The target was the transcription antitermination protein NusB from Spiroplasma.

Target sequence: MEKKISELKNRRRKAIQILYRLFLLDENTNKIKQEVLDGFQLETFDEELNDYILDLLENTEEYKDIISELLPETWNWTRLPKVIQSILINAIYEIRKEITPKAVVINESIELTREYLPSFETSFVNGLLDNVKIEN

Starting minibinder sequence: QITYNKYRKKVFDIFNKLLDAKFKGEYDKLIEYYEELNYLEDEVKELLEDPDVDEEDKKVLREILEQIDPLKELAEEMIEAHQ

Co-folded model of the target and the binder:
Amino acid sequence: MEKKISELKNRRRKAIQILYRLFLLDENTNKIKQEVLDGFQLETFDEELNDYILDLLENTEEYKDIISELLPETWNWTRLPKVIQSILINAIYEIRKEITPKAVVINESIELTREYLPSFETSFVNGLLDNVKIEN
Amino acid sequence: QITYNKYRKKVFDIFNKLLDAKFKGEYDKLIEYYEELNYLEDEVKELLEDPDVDEEDKKVLREILEQIDPLKELAEEMIEAHQ
Repeated sequence: MEKKISELKNRRRKAIQILYRLFLLDENTNKIKQEVLDGFQLETFDEELNDYILDLLENTEEYKDIISELLPETWNWTRLPKVIQSILINAIYEIRKEITPKAVVINESIELTREYLPSFETSFVNGLLDNVKIEN
Repeated sequence: QITYNKYRKKVFDIFNKLLDAKFKGEYDKLIEYYEELNYLEDEVKELLEDPDVDEEDKKVLREILEQIDPLKELAEEMIEAHQ
């Protein structure tokens, strides 16, 4: 049957953790993927979670480009705090792959922004993600 | 032995613990993990002054130190917002 809401929220948090390491360390995705496969980041084996994370990492550069196109003129990728980068990349993955309805992704991303970086303008997150389109 | 993976793993571990503590509302653990960052920072600074650590390792340690600063800022924000 469908995953519980709590399981989906936990998956989202794990994805954000891994993306944060990618952006914090400015590493290529292959090194991070190998760390995931070696079990450094996931305490229990979960094939669906692993597949999610590996597929997410494969698409990260494309999603950076999407964000860069959607950013206001005075913003660029490097101006975004790394935790916000992480929230947005996972959010775009969920929206474009139709894993989670867009409205749900936006609300969850705003919640995470308030939780992890409350000084950041959540209207920014809402406005950016509202413009993201489903992958064809 | 000092390896890039050891310190990189420590930074990752602390970040994961901060997020988990925030999710669970465990304020005392946020403070504890912030102190782990300060300790890790001091350890890295000591290694950077150690003449027995070669320059390739020091280059990596400088990168680790630069990664700690924004993580400390994130931890401070999480602690402040918990109130």

Binding was judged from modelled interfaces, so structures and outcomes alike were computed rather than measured.

In round 1, with the starting design as the baseline, F12K/L19F kept predicted affinity about level. On binder helix 1, Lys12 lay against target Arg21 and Leu25 as Phe12 had, gaining a salt bridge to Glu35 that repulsion from Arg21 may have offset. Binder Phe19 still met target Gln17 but exchanged Tyr116 for Tyr20. Neither mutation was kept.

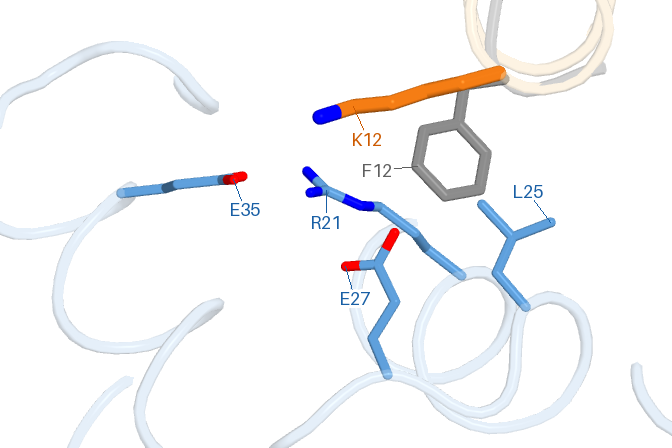
F12K beside target Arg21, Leu25 and Glu35, with the old binder laid onto the new pose, the old side chain gray, the new one orange and target residues blue. Each close-up shows one of several predicted models, with close polar atoms joined by dashes; a bond that most other predictions lack is treated as absent in the text.

Given F12Y/L19M/K22R/F23H in round 2, binding was expected to improve. The pose shifted, and binder His23 added a hydrogen bond to target Arg13, which the nonpolar Phe23 had only rested against. The flexible binder Met19 reached target Ile16 as well as Gln17 and Tyr116. Binder Tyr12 kept target Arg21 but lost Leu25, while binder Arg22 reproduced the lysine's contacts with target Glu115 and Tyr116. All four mutations were carried forward, though none could be credited alone.

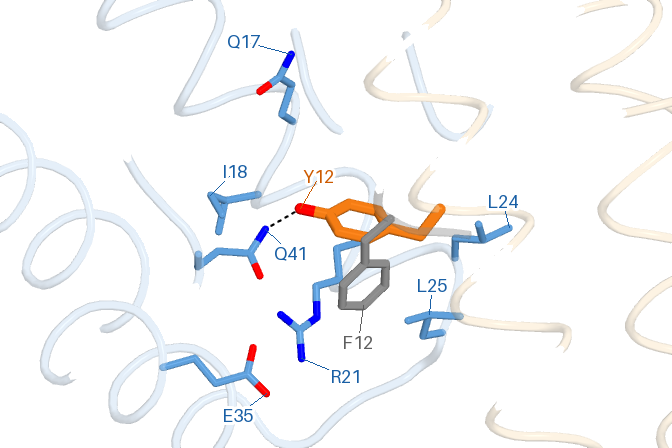
F12Y among target Gln17, Arg21, Leu25 and Gln41.

When N16Q/L74R was introduced into the best design so far in round 3, predicted binding was greatly weakened. Binder Asn16 had only grazed target Gln17, whereas Leu74, on binder helix 3, had sat against target Val83, Tyr116 and Leu117. A charged arginine plausibly suited that hydrophobic patch poorly, but the variant could not be placed reliably on the target. It was discarded.

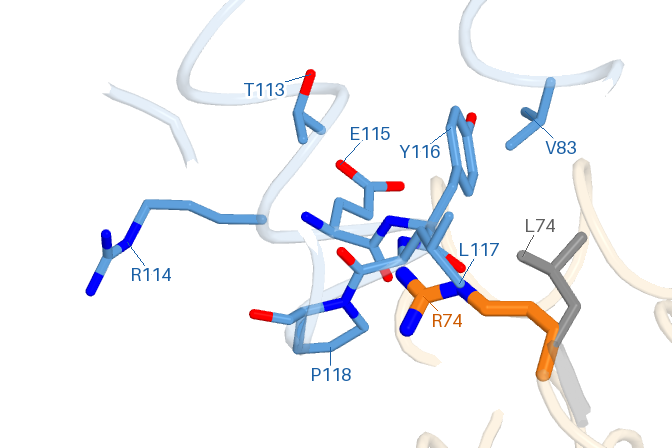
L74R laid onto the earlier design's pose, near target Val83, Tyr116 and Leu117.

The D20Y/R22K variant of round 4 looked, in the model, like a worse binder than the best design so far and was dropped. Its pose was uncertain. Binder Asp20 had hydrogen-bonded to target Gln17, and binder Arg22 to the backbone of target Glu115. Lysine had made that same backbone bond in the starting design, which cast more suspicion on the bulky tyrosine without isolating it.

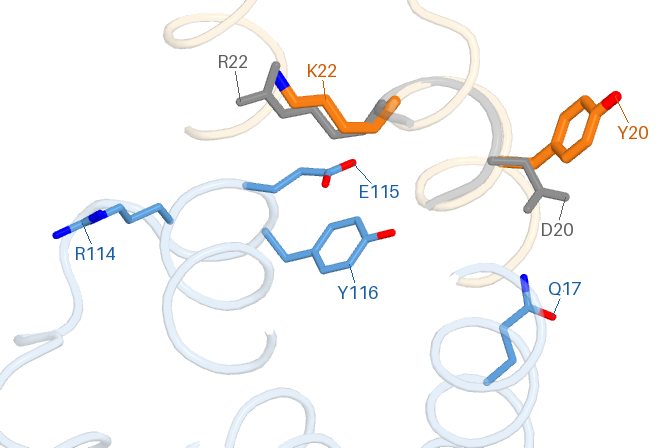
D20Y/R22K with target Gln17, Glu115 and Tyr116.

In round 5, measured against the best design so far in the model, K9E raised predicted affinity by a large margin. Binder Lys9, on helix 1, had lacked a steady partner, whereas Glu9 formed a salt bridge with target Arg21 and touched Leu25. The pose shifted, bringing binder Tyr12 onto target Gln17 and Tyr20, while binder Asp20 lost its hydrogen bond. Facing the target's arginine with an opposite charge was the likely source of the gain, and the mutation was retained.

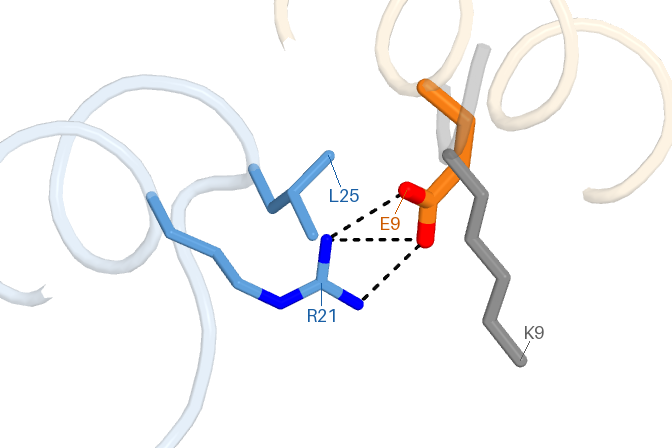
K9E beside target Arg21 and Leu25.

Given R8Y/P70Y in round 6, the model expected improved binding. Binder Tyr8 gave up the arginine's hydrogen bond to the backbone of target Leu25 but covered both Leu24 and Leu25. On binder helix 3, Pro70 had scarcely reached target Leu117; Tyr70 lay against target Val83, Tyr116 and Leu117 and bonded to the Tyr116 backbone. Binder Gln67 also gained a hydrogen bond to target Tyr20. Either ring may have helped by covering hydrophobic surface, and both were carried forward.

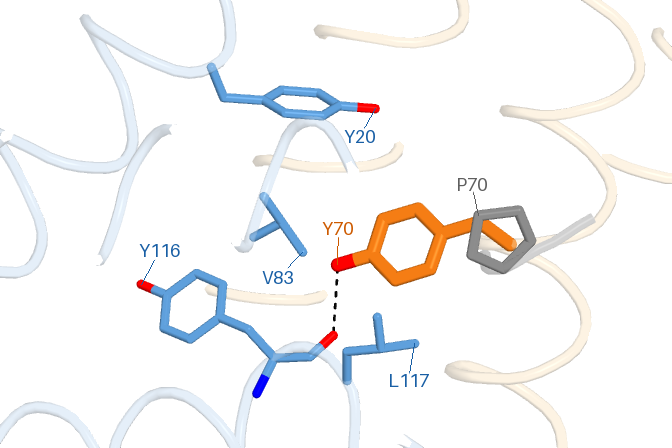
P70Y with target Tyr20, Val83, Tyr116 and Leu117.

When Y8A/Q67L was introduced in round 7, computed binding was sharply weakened. Binder Ala8 was too short to do more than brush target Leu24 and Leu25. Binder Leu67 still met target Leu24 but lost the glutamine's hydrogen bond to Tyr20 and its contact with Lys82. Reduced packing, the missing polar bond or both could have been responsible, and the pair was rejected.

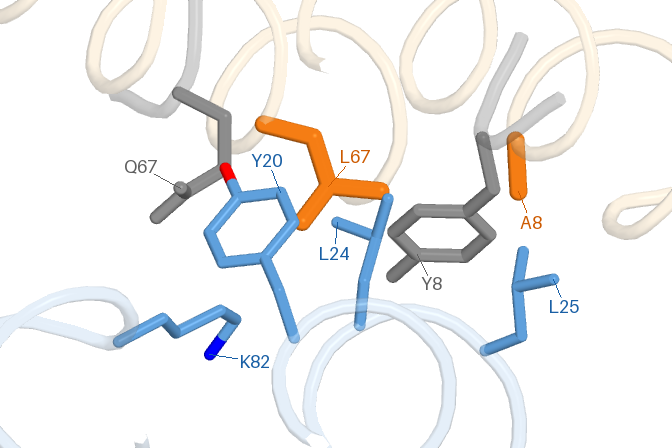
Y8A/Q67L near target Tyr20, Leu24, Leu25 and Lys82.

The F15H/E73Y variant of round 8 was predicted to be a far worse binder than the best design so far and was set aside. Binder Phe15 had nestled among target Tyr20, Val83 and Tyr116, a site probably less suited to a smaller, more polar histidine. Binder Glu73 had hydrogen-bonded to target Ser119, so its replacement may also have mattered. No dependable pose emerged to show new contacts.

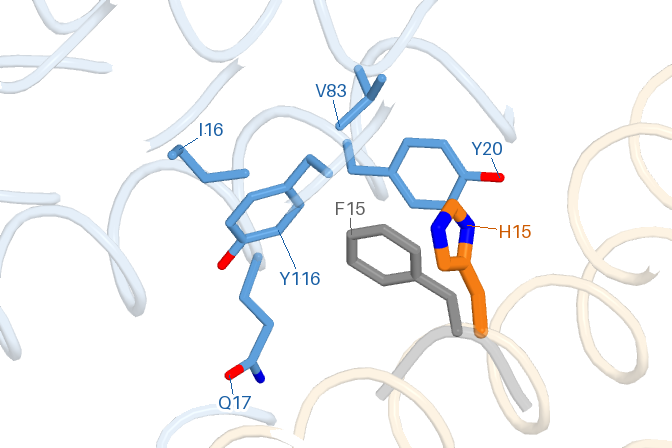
F15H laid onto the earlier design's pose, among target Tyr20, Val83 and Tyr116.

In round 9, relative to the best design so far, Y8E/Y12N/N16H/Q67S lowered predicted affinity steeply. The mutations removed the binder ring covering target Leu24 and Leu25, and another that had lain against target Arg21 and bonded to Gln17 and Gln41. They also altered binder Asn16, next to target Gln17, and shortened binder Gln67. Lost packing was a reasonable explanation, but without a trustworthy pose the causes could not be separated. None was kept.

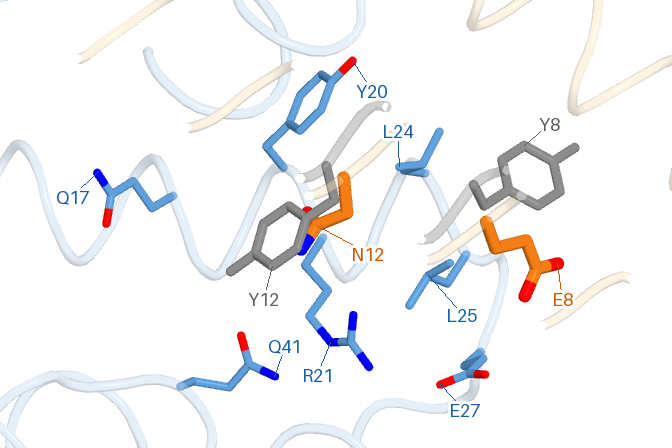
Y8E/Y12N with target Gln17, Arg21, Leu24, Leu25 and Gln41.

Given Q67Y/Y70E in round 10, expected binding was essentially unaltered. Binder Tyr67 kept contact with target Leu24 and Lys82 but lacked the hydrogen bond to Tyr20. Binder Glu70 left the tyrosine's hydrophobic patch for target Pro81 and Lys82, forming a salt bridge and a backbone hydrogen bond with the lysine. Gains and losses may have cancelled, and the best design so far stood.

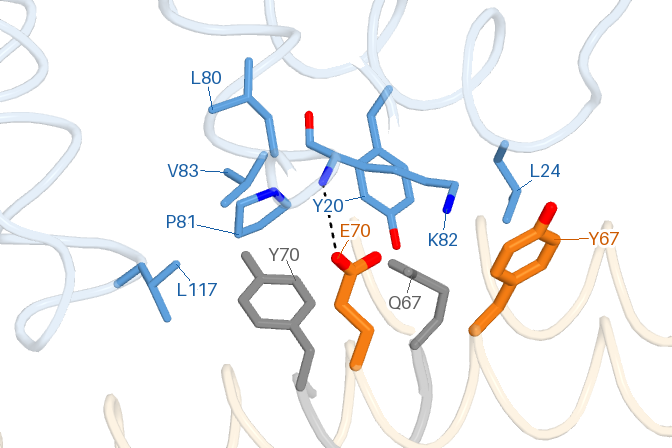
Q67Y/Y70E beside target Tyr20, Leu24, Pro81 and Lys82.

When E63K was introduced in round 11, predicted binding was left about the same. Neither glutamate nor lysine at this position on binder helix 3 held a lasting contact with the target, which probably explained why reversing the charge mattered so little. The mutation was not adopted.

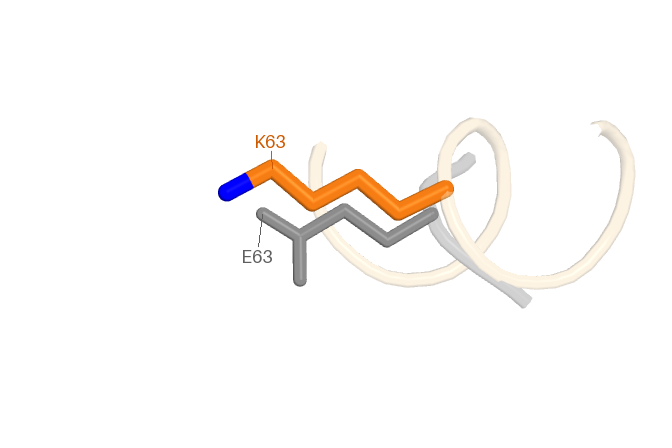
E63K, with no target residue close enough to be drawn.

The Y12Q/Q67M variant of round 12 looked, by computation, like a much worse binder than the best design so far. It yielded no reliable pose and was discarded. Glutamine at binder position 12 could still offer hydrogen bonds, but not the broad ring that had rested on target Gln17 and Arg21. Methionine at binder position 67 lacked the amide that had bonded to target Tyr20. Either loss could have contributed.

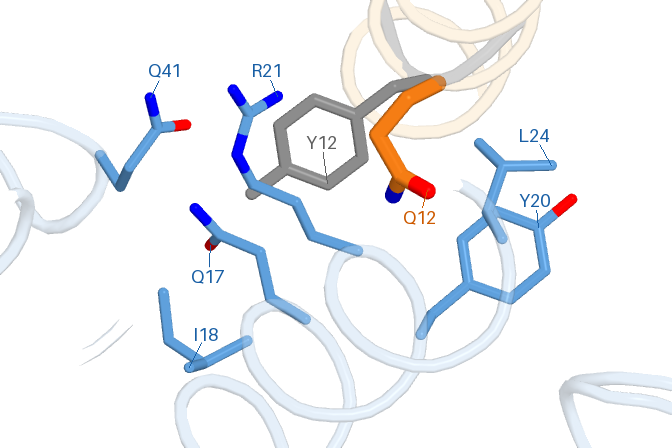
Y12Q laid onto the earlier design's pose, near target Gln17, Tyr20, Arg21 and Gln41.

In round 13, with the best design so far as the baseline, Q67Y alone greatly lowered predicted affinity and was rejected. Binder Tyr67 again touched target Leu24 and Lys82 without bonding to Tyr20, and binder Tyr70 lost contact with target Val83. The glutamine's hydrogen bond or its slimmer shape therefore seemed important. Because the same mutation had been tolerated in round 10, Y70E appeared to have compensated there.

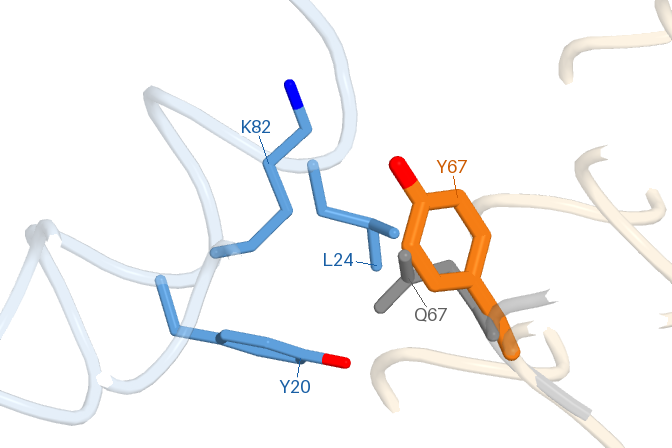
Q67Y with target Tyr20, Leu24 and Lys82.

Given R22H/Y70R in round 14, the model expected severely diminished binding. Binder His22 maintained contact with target Glu115 and bonded to its backbone. Binder Arg70, however, lost the tyrosine's contacts with target Val83, Tyr116 and Leu117 and merely skimmed Pro81, while binder Gln67 lost its bond to target Tyr20. Position 70 seemed the likelier cause, perhaps also through a positive charge near target Lys82. Neither mutation was retained.

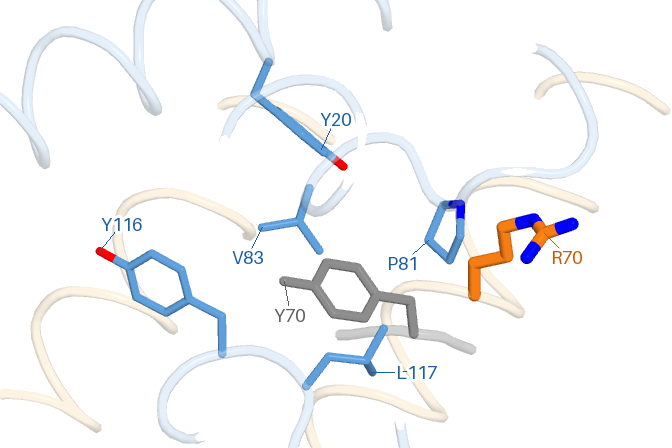
Y70R near target Pro81, Val83, Tyr116 and Leu117.

When E9N/R22G was introduced in round 15, modelled binding was weakened. Binder Asn9 replaced the salt bridge to target Arg21 with a hydrogen bond, and binder Gly22 lost the arginine's contact with target Glu115. Glycine also tends to destabilize helices, so both mutations were plausible liabilities. The pair was dropped.

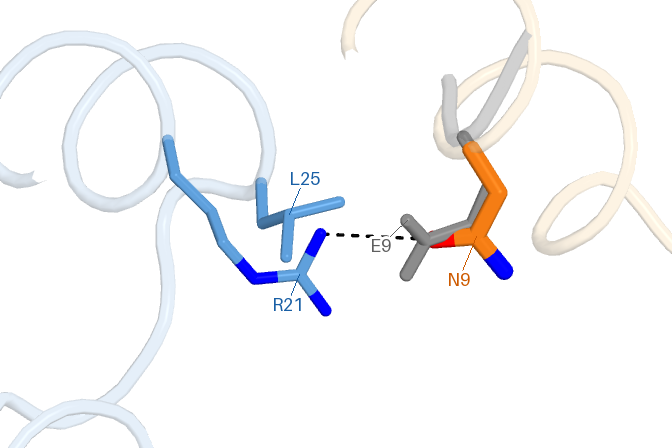
E9N beside target Arg21 and Leu25.

The Y39D/Y70E variant of round 16 was predicted to be a better binder than the best design so far and was adopted. Position 39, on binder helix 2, had no stable target contact before or after. Binder Glu70 again traded the tyrosine's contacts for a salt bridge and a backbone hydrogen bond with target Lys82. Together with rounds 10 and 13, this suggested a benefit from the acid at position 70, although an indirect effect of Y39D was not excluded.

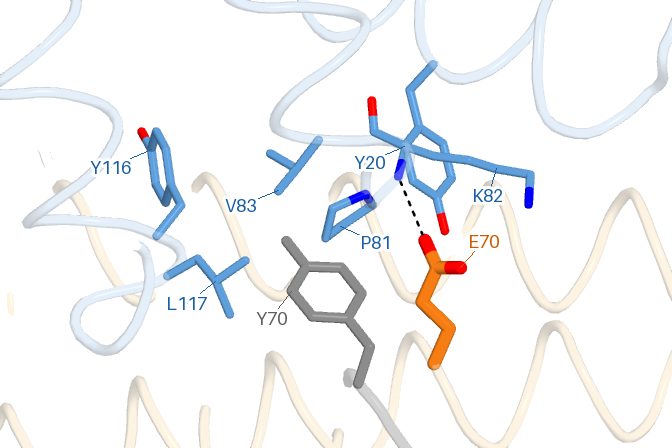
Y70E with target Pro81, Lys82, Val83 and Tyr116.

The round 16 design was the best overall. It carried R8Y/K9E/F12Y/L19M/K22R/F23H/Y39D/P70E, had a confidently modelled interface and was predicted to bind far better than the start.

Final sequence: QITYNKYYEKVYDIFNKLMDARHKGEYDKLIEYYEELNDLEDEVKELLEDPDVDEEDKKVLREILEQIDELKELAEEMIEAHQ

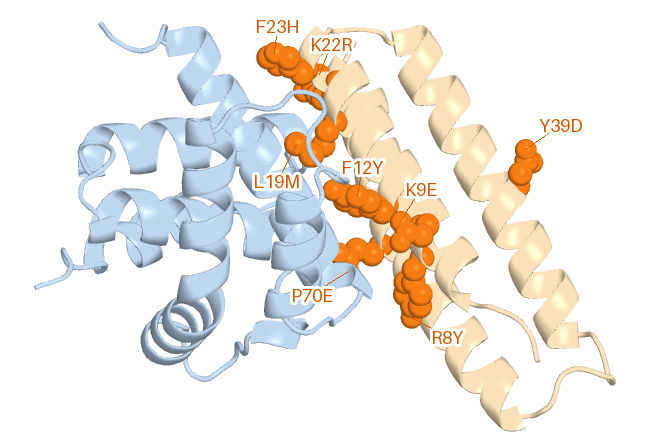
The whole final complex, with the target pale blue, the binder pale orange and side chains that differ from the start as orange spheres.

Overall, the predictions favored a binder that met NusB with helices 1 and 3 and paired acids with the target's basic residues. The clearest case was binder Glu9 opposite target Arg21, with less direct support for binder Glu70 opposite target Lys82. They also favored aromatic side chains along binder helix 1: position 8 over target Leu24 and Leu25, position 12 against target Gln17, Tyr20 and Arg21, and position 15 against target Tyr20 and Val83. Glutamine was preferred at binder position 67, beside target Leu24 and Lys82.

In the best model, hydrophobic binder Met19, Leu74 and Met78 together covered target Ile16, Val83, Tyr116 and Leu117. Binder Arg22, His23 and Glu77 supplied hydrogen bonds to the target's Glu115 backbone, Arg13 and Ser119, respectively.

The predictions disfavored lysine at binder position 9, and tyrosine at 67 when position 70 was also tyrosine. On the weaker evidence of combined mutations, they argued against small or polar replacements for the rings at 8, 12 and 15, arginine at 70 or 74, tyrosine at 20 and glycine at 22.